Replacements in an antibody Fv directed at an Emdodecavirus peptidase-like protein

Target, the peptidase-like protein from Emdodecavirus (possibly one domain of it): MHTYLVDILDVPDAEAAAGKWFGEFPLITVHGDNLHITLDIDFGRPSPTVKFFASLFKVTEEQIQMRVLKRF

Starting Fv, with heavy chain (HC) and light chain (LC) each numbered sequentially: VH: EVQLVESGGGLVQPGGSLRLSCAASGFTFSNHAMSWVRQAPGKGLEWVSLINTRGGTKYADSVKGRFIISRDNSKNTLYLQMNSLRAEDTAVYYCARQVIPGGLDVWGQGTTVTVSS VL: DIQLTQSPSFLSASVGDRVTITCRASQGVGFDLAWYQQKPGKAPKLLIYGAESLQSGVPSRFSGSGSGTEFKLTISSLQPEDFATYYCQQSNENRPITFGQGTRLEIK

The predicted pose of the binder on its target:
């Protein structure tokens, strides 16, 4: 089990985007024009899901930063 | 071990009501959106309803107005209240955990509902 | 509602074959597509989410591809335990979740 932090930079209308997905992730917060998402998920290899998040939030892949907080 | 266990299925007459329960264990229940998915005998999967972490709900058109999804996070339990049951509601009912939007990663073994005269 | 149509509905193949199952959406769903495997008498098991991401514990012979309206599940070298029915599923933000009709895979 890994905890992932997903930062989505420069989201058009970030408040509306966060509101659309509120309750679908363990945590989603707005910071200026950016979104911060926390998830507990087991990804298979070689993923991560940058394309998925870019599509979901209608941004480019370069606007997505994913980090892993825990490894076991 | 992450586990979902459905209960409350049975035989009921058309027009009747039934309440399904899904007991969750091994994970933080309040952090996950949850779905009910059903499968009629010999048929494919049909999504029924979803409840998100904040209590927002969605329903398939076929059950809207008749079924009510709910959750009790203090009891780690998901519910489906089924009213005005019809023969076409006959199915195995699964509860499932959402891992991300569009991904149901843990399923129960199902509980069978039969609606018959 | 977004209709998902799988092809073929039924497939018979030999151990070691490369198998591809296609899922077409009536409207674009981006990468919001999952694949499930279901064996008789069992609950479905998640294989692929986000069109391409392999769920933990799923063998690497399974892969997903596609975006928008056309998606594929590929088994690179079919094994006897892969006999099952396969479903695609989408979860568009403003529409009901829907499943494809299923593809039944039999091993010769």
């Amino acid at each position: 089990m890994h905890t992932y932090l997903v930062d989505i930079l420069d989201v058009p209308d970030a408040e509306a985007a966060a509101g659309k997905w509120f309750g679908e992730f363990p945590l989603i917060t707005v910071h200026g024009d950016n979104l911060h998402i926390t998830l507990d998920i087991d990804f298979g290899r070689p993923s991560p899901t940058v394309k998925f998040f870019a599509s979901l939030f209608k941004v480019t892949e370069e606007q997505i930063q994913m980090r892993v907080l825990k490894r076991f | 071990e992450v586990q979902l266990v459905e209960s409350g299925g049975g035989l009921v007459q058309p027009g009747g009501s039934l309440r399904l329960s899904c007991a969750a264990s091994g994970f933080t229940f309040s952090n996950h959106a949850m779905s009910w998915v059903r499968q009629a005998p010999g048929k494919g999967l049909e999504w029924v309803s979803l409840i998100n972490t904040r209590g927002g709900t969605k329903y398939a058109d076929s059950v809207k107005g008749r079924f009510i999804i709910s959750r009790d996070n203090s009891k780690n339990t998901l519910y489906l209240q089924m009213n005005s049951l019809r023969a076409e509601d006959t199915a195995v009912y699964y509860c499932a955990r959402q891992v991300i939007p569009g991904g149901l990663d843990v399923w129960g073994q199902g509980t069978t509902v039969t609606v018959s005269s | 509602d977004i209709q998902l149509t799988q092809s073929p509905s039924f497939l018979s193949a030999s151990v070691g074959d490369r198998v591809t199952i296609t899922c077409r959406a009536s409207q674009g769903v981006g990468f919001d597509l999952a694949w499930y495997q279901q064996k008789p008498g069992k609950a479905p098991k998640l294989l692929i989410y986000g069109a391409e991401s392999l769920q933990s514990g799923v063998p690497s012979r399974f892969s997903g591809s596609g975006s928008g309206t056309e998606f594929k599940l590929t088994i690179s070298s079919l094994q006897p335990e892969d006999f099952a029915t396969y479903y695609c599923q989408q979860s568009n933000e403003n529409r009901p979740i829907t499943f494809g009709q299923g593809t039944r895979l039999e091993i010769k």

All structures and binding effects described here are computed, and none is measured.

Trial 1. LC E93Y replaces a CDR-L3 glutamate that rests against target K20 and W21 and forms salt bridges with K20 and K58. The predicted effect on binding is unfavorable. The variant cannot be placed reliably, so its contacts are unknown, but losing a negative charge between lysines is a plausible cause.

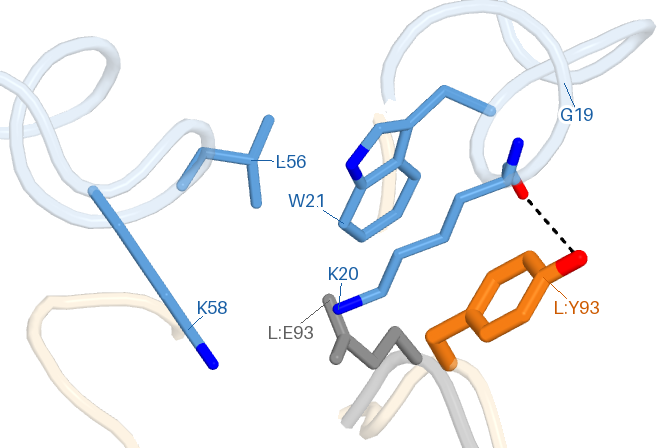
LC E93Y near target K20, W21 and K58, with the old side chain gray, the new one orange and target residues blue. Only one of the repeated predictions is pictured each time, with dashes for its possible hydrogen bonds; the text follows the consensus of the predictions, so the two can differ.

Trial 2. HC N52M changes a CDR-H2 residue touching target G23, while LC E93W changes the glutamate paired with target K20 and K58. The computed binding call is a large loss. No dependable pose emerges. Tryptophan, like tyrosine, cannot form the salt bridges, although the methionine may share the blame.

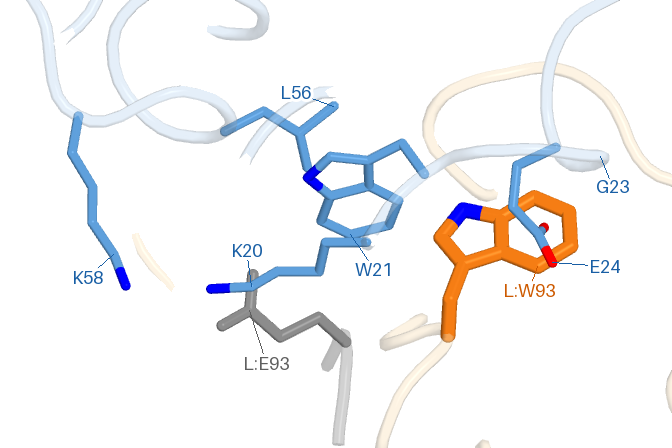
LC E93W, laid onto the earlier design's pose, near target K20, W21 and K58.

Trial 3. LC F31N replaces a CDR-L1 ring lying against target K51 and S55, with a backbone hydrogen bond to S55. LC S53Y, in CDR-L2, replaces a serine that grazes target S47 and T49. Carrying both, the binder is predicted to bind far worse than the running best. Its placement is uncertain. Lost aromatic packing or crowding by the tyrosine could be responsible.

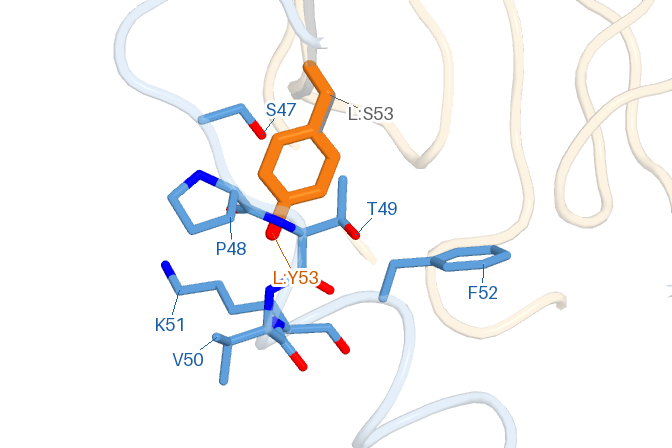
LC S53Y, laid onto the earlier design's pose, near target S47, T49 and K51.

Trial 4. LC G30E alters a CDR-L1 glycine in faint contact with target S55, and LC E52D shortens the CDR-L2 acid paired with target K51. The variant is expected to bind less strongly. The model settles on no trustworthy arrangement. Aspartate may fall short of the lysine, or the loop may need glycine's flexibility.

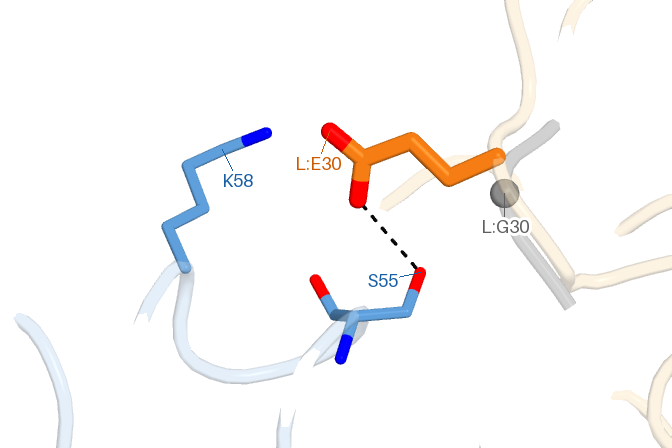
LC G30E near target S55 and K58.

Trial 5. HC G103V replaces a CDR-H3 glycine that has no lasting contact with the target. The predicted effect is favorable, and the variant becomes the running best. The valine makes no consistent contact either, so contacts do not explain the gain. It may restrict the loop's flexibility in a useful way.

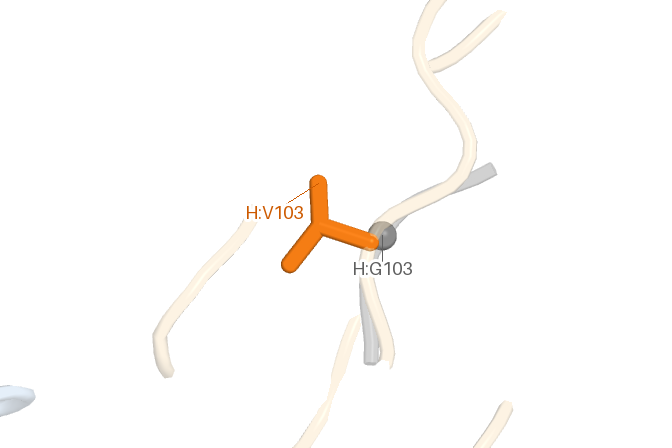
HC G103V, with no target residue close enough to be drawn.

Trial 6. HC I100L changes a CDR-H3 residue that now touches target L39 and F52. The computed call is a gain, and the replacement is carried forward. Leucine keeps those contacts and adds target I41 and F53, although LC Y49 and LC S56 lose touch with target F43 and D42, respectively. Branching farther from the backbone, leucine probably fits better into this hydrophobic pocket between strand and helix.

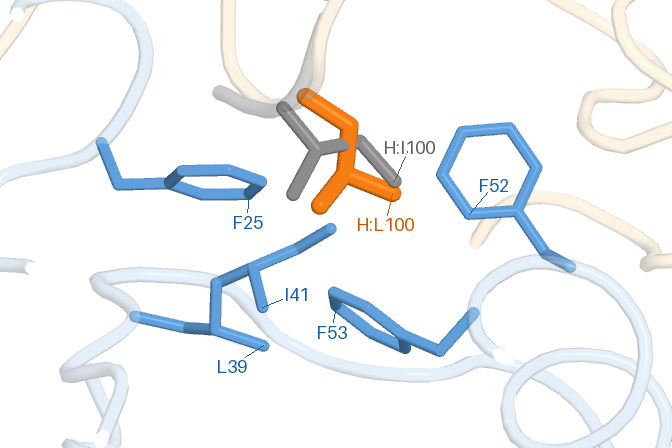
HC I100L among target F25, L39, I41, F52 and F53.

Trial 7. HC L100S replaces the leucine contacting target L39, I41, F52 and F53, and LC F31A replaces the ring against target K51 and S55. With both, the binder is predicted to bind far worse than the running best. Serine reaches only F52, and alanine offers just a backbone hydrogen bond to S55. Both give up nonpolar surface, probably the cause, but their shares cannot be separated.

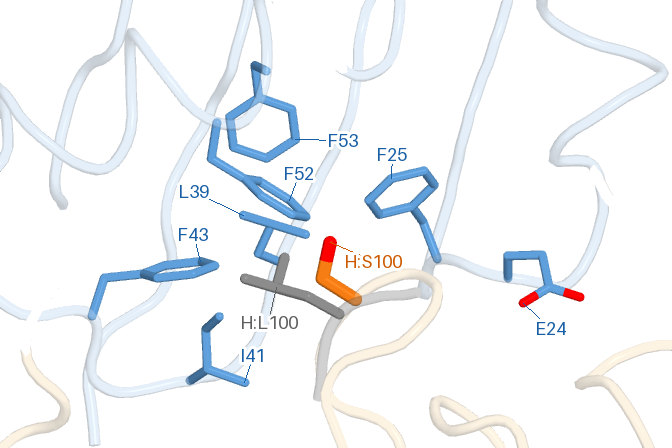
HC L100S near target L39, I41, F52 and F53.

Trial 8. HC T53A changes a CDR-H2 threonine that touches target G23 and hydrogen-bonds to its backbone through both main chain and side chain. HC L100I restores isoleucine where leucine meets target L39, I41, F52 and F53. The variant is expected to bind less strongly. Alanine keeps the main-chain bond but lacks the hydroxyl, while isoleucine picks up target F25 and loses I41 and F53. Undoing trial 6 could account for the loss, leaving the alanine's effect unclear.

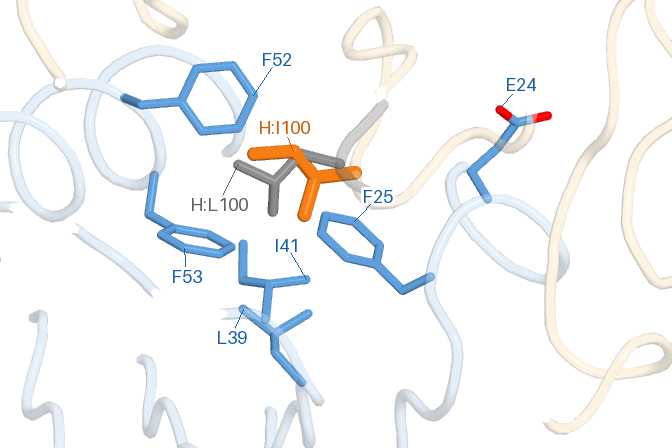
HC L100I near target F25, L39, I41, F52 and F53.

Trial 9. LC F31Y adds a hydroxyl to the ring lying against target K51 and S55. No appreciable effect is predicted, and the running best keeps phenylalanine. Tyrosine retains the same packing and shows a backbone hydrogen bond to S55. The shared ring seems to be what matters.

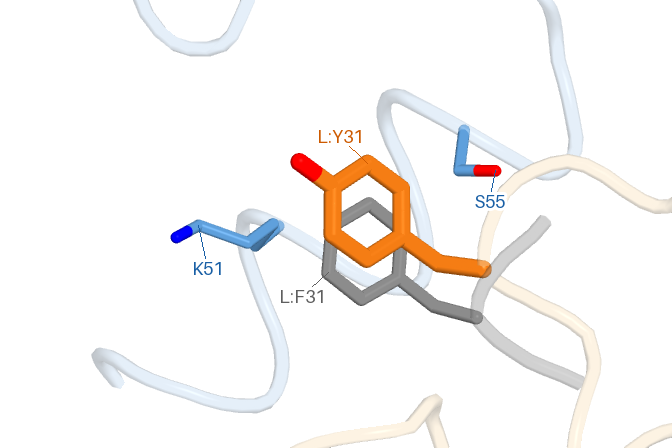
LC F31Y beside target K51 and S55.

Trial 10. HC T53I replaces the threonine hydrogen-bonded to target G23, and LC D32L replaces a CDR-L1 aspartate that only brushes target F52 and L56. The computed call is a gain, and both enter the running best. Isoleucine keeps the main-chain bond to G23 and extends over target E24, F25 and P26, while the new leucine settles against F52, S55 and L56. HC R54 gains a hydrogen bond to the target F22 backbone, and HC L100 loses F53. Broader nonpolar contact, and removal of a charge beside hydrophobic residues, probably outweigh the lost hydroxyl, though neither replacement is tested alone.

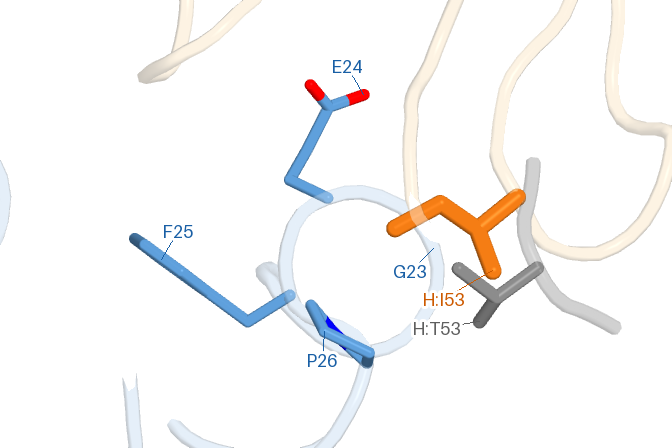
HC T53I near target G23, E24, F25 and P26.

Trial 11. HC L100E puts an acid in place of the leucine that now contacts target L39, I41, F43 and F52. Carrying it, the binder is predicted to bind far worse than the running best. Glutamate still touches L39 and F52 and forms a salt bridge with target R45, but loses I41 and F43. The ion pair apparently cannot repay the cost of bringing charge into a hydrophobic pocket.

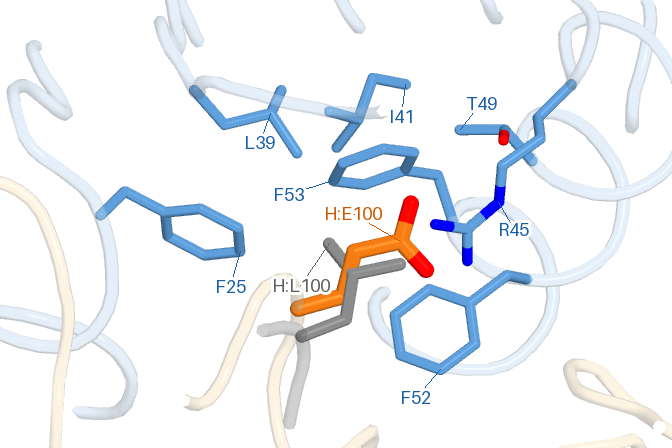
HC L100E near target L39, I41, R45 and F52.

Trial 12. HC L100N replaces the same pocket leucine, and LC L54P changes a CDR-L2 residue whose backbone hydrogen-bonds to that of target R45. The variant is expected to bind much less strongly. Asparagine touches only target F52, and proline, which has no amide hydrogen, loses the bond. HC D105 pairs with R45, but the like-charged HC R97 also comes close to it. Either the poorly filled pocket or the missing bond could explain the result.

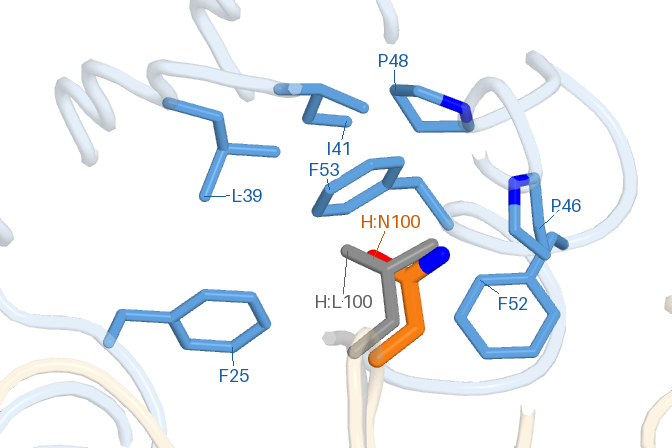
HC L100N near target L39, I41, F52 and F53.

Trial 13. HC L50K changes a CDR-H2 leucine in marginal contact with target E24. The predicted effect is neutral, and the running best stands. Lysine forms a salt bridge with E24, but HC I53 and HC P101 lose contact with that residue, and HC R54 loses its bond to target F22. These changes may roughly cancel.

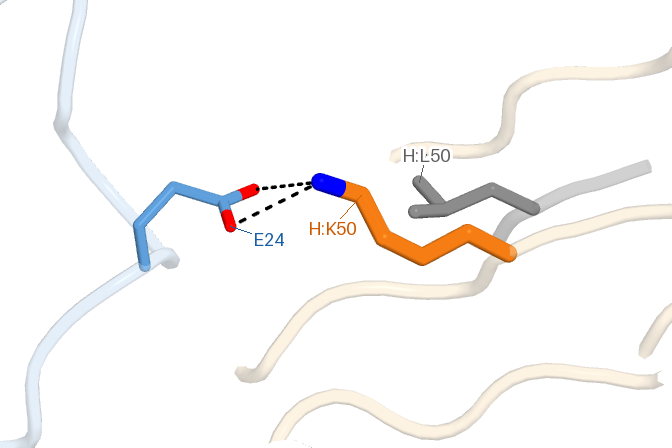
HC L50K beside target E24.

Trial 14. HC L100N, this time alone, replaces the leucine against target L39, I41, F43 and F52. The computed call is a large loss. Only the F52 contact survives, and neighboring HC V99 loses target I41. Asparagine is close to leucine in size, so polarity is the likely problem. This replacement could account for trial 12 without any harm from the proline.

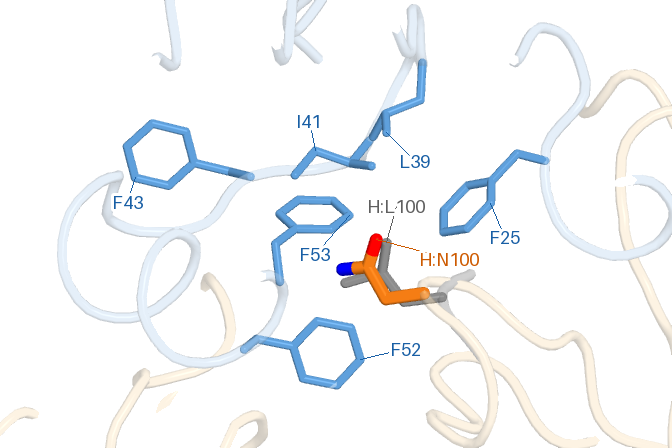
HC L100N near target L39, I41, F43 and F52.

Trial 15. HC N52L replaces the asparagine touching target G23, and LC G50D replaces a CDR-L2 glycine that skims target F52. With both, the binder is predicted to bind worse than the running best. The new leucine reaches G23 and E24, and aspartate lies against F52. The pose shifts, however: HC L100 loses target I41, HC V103 loses a contact it has by now made with F52, and HC R97 approaches target R45. A carboxylate against the ring may drive the shift, but neither replacement is isolated.

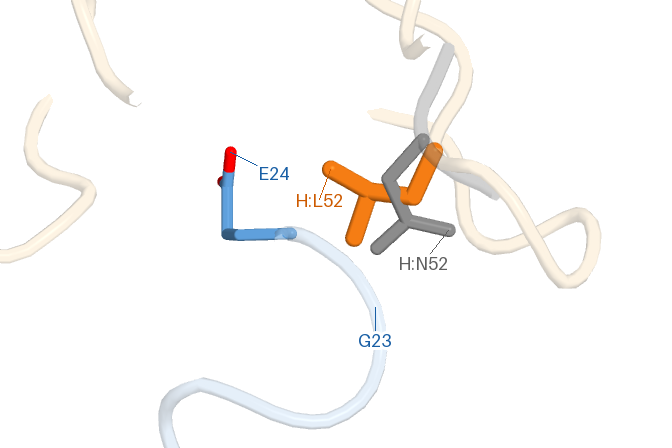
HC N52L near target G23 and E24.

The best design overall comes from trial 10 and carries HC T53I, HC I100L, HC G103V and LC D32L. It is predicted to bind far better than the starting Fv, with moderate confidence in the modelled interface.

Final sequence: VH: EVQLVESGGGLVQPGGSLRLSCAASGFTFSNHAMSWVRQAPGKGLEWVSLINIRGGTKYADSVKGRFIISRDNSKNTLYLQMNSLRAEDTAVYYCARQVLPGVLDVWGQGTTVTVSS VL: DIQLTQSPSFLSASVGDRVTITCRASQGVGFLLAWYQQKPGKAPKLLIYGAESLQSGVPSRFSGSGSGTEFKLTISSLQPEDFATYYCQQSNENRPITFGQGTRLEIK

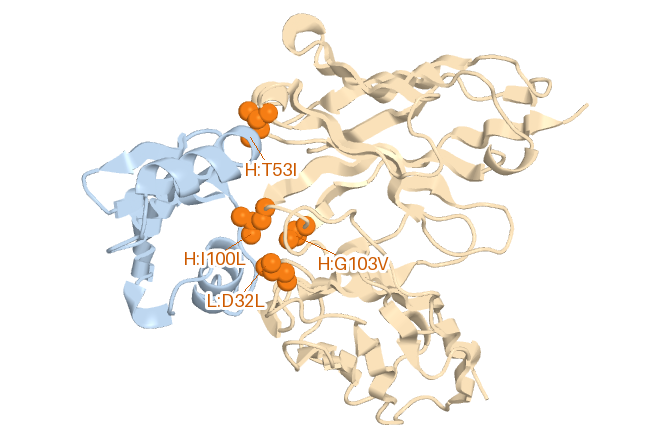
The final complex, with the target pale blue, the binder pale orange and side chains that differ from the start as orange spheres.

Against this target, the predictions most clearly favor leucine at HC 100, filling the pocket of target L39, I41, F43 and F52. Isoleucine does less well there, and polar or charged residues do far worse. They also favor valine over glycine at HC 103 and, as a pair, HC I53 over target G23 to P26 with LC L32 against target F52, S55 and L56. Either phenylalanine or tyrosine serves at LC 31.

Around this nonpolar core, the favored design keeps LC E93 paired with target K58, LC E52 paired with target K51, and hydrogen bonds to the target backbone from HC I53, HC R54 and LC L54. The predictions argue against aromatics at LC 93 and, more tentatively, against nonpolar replacements at HC 52 or acids at LC 30 and LC 50, all tested only in pairs. New salt bridges bring no predicted gain where they come at the expense of existing packing.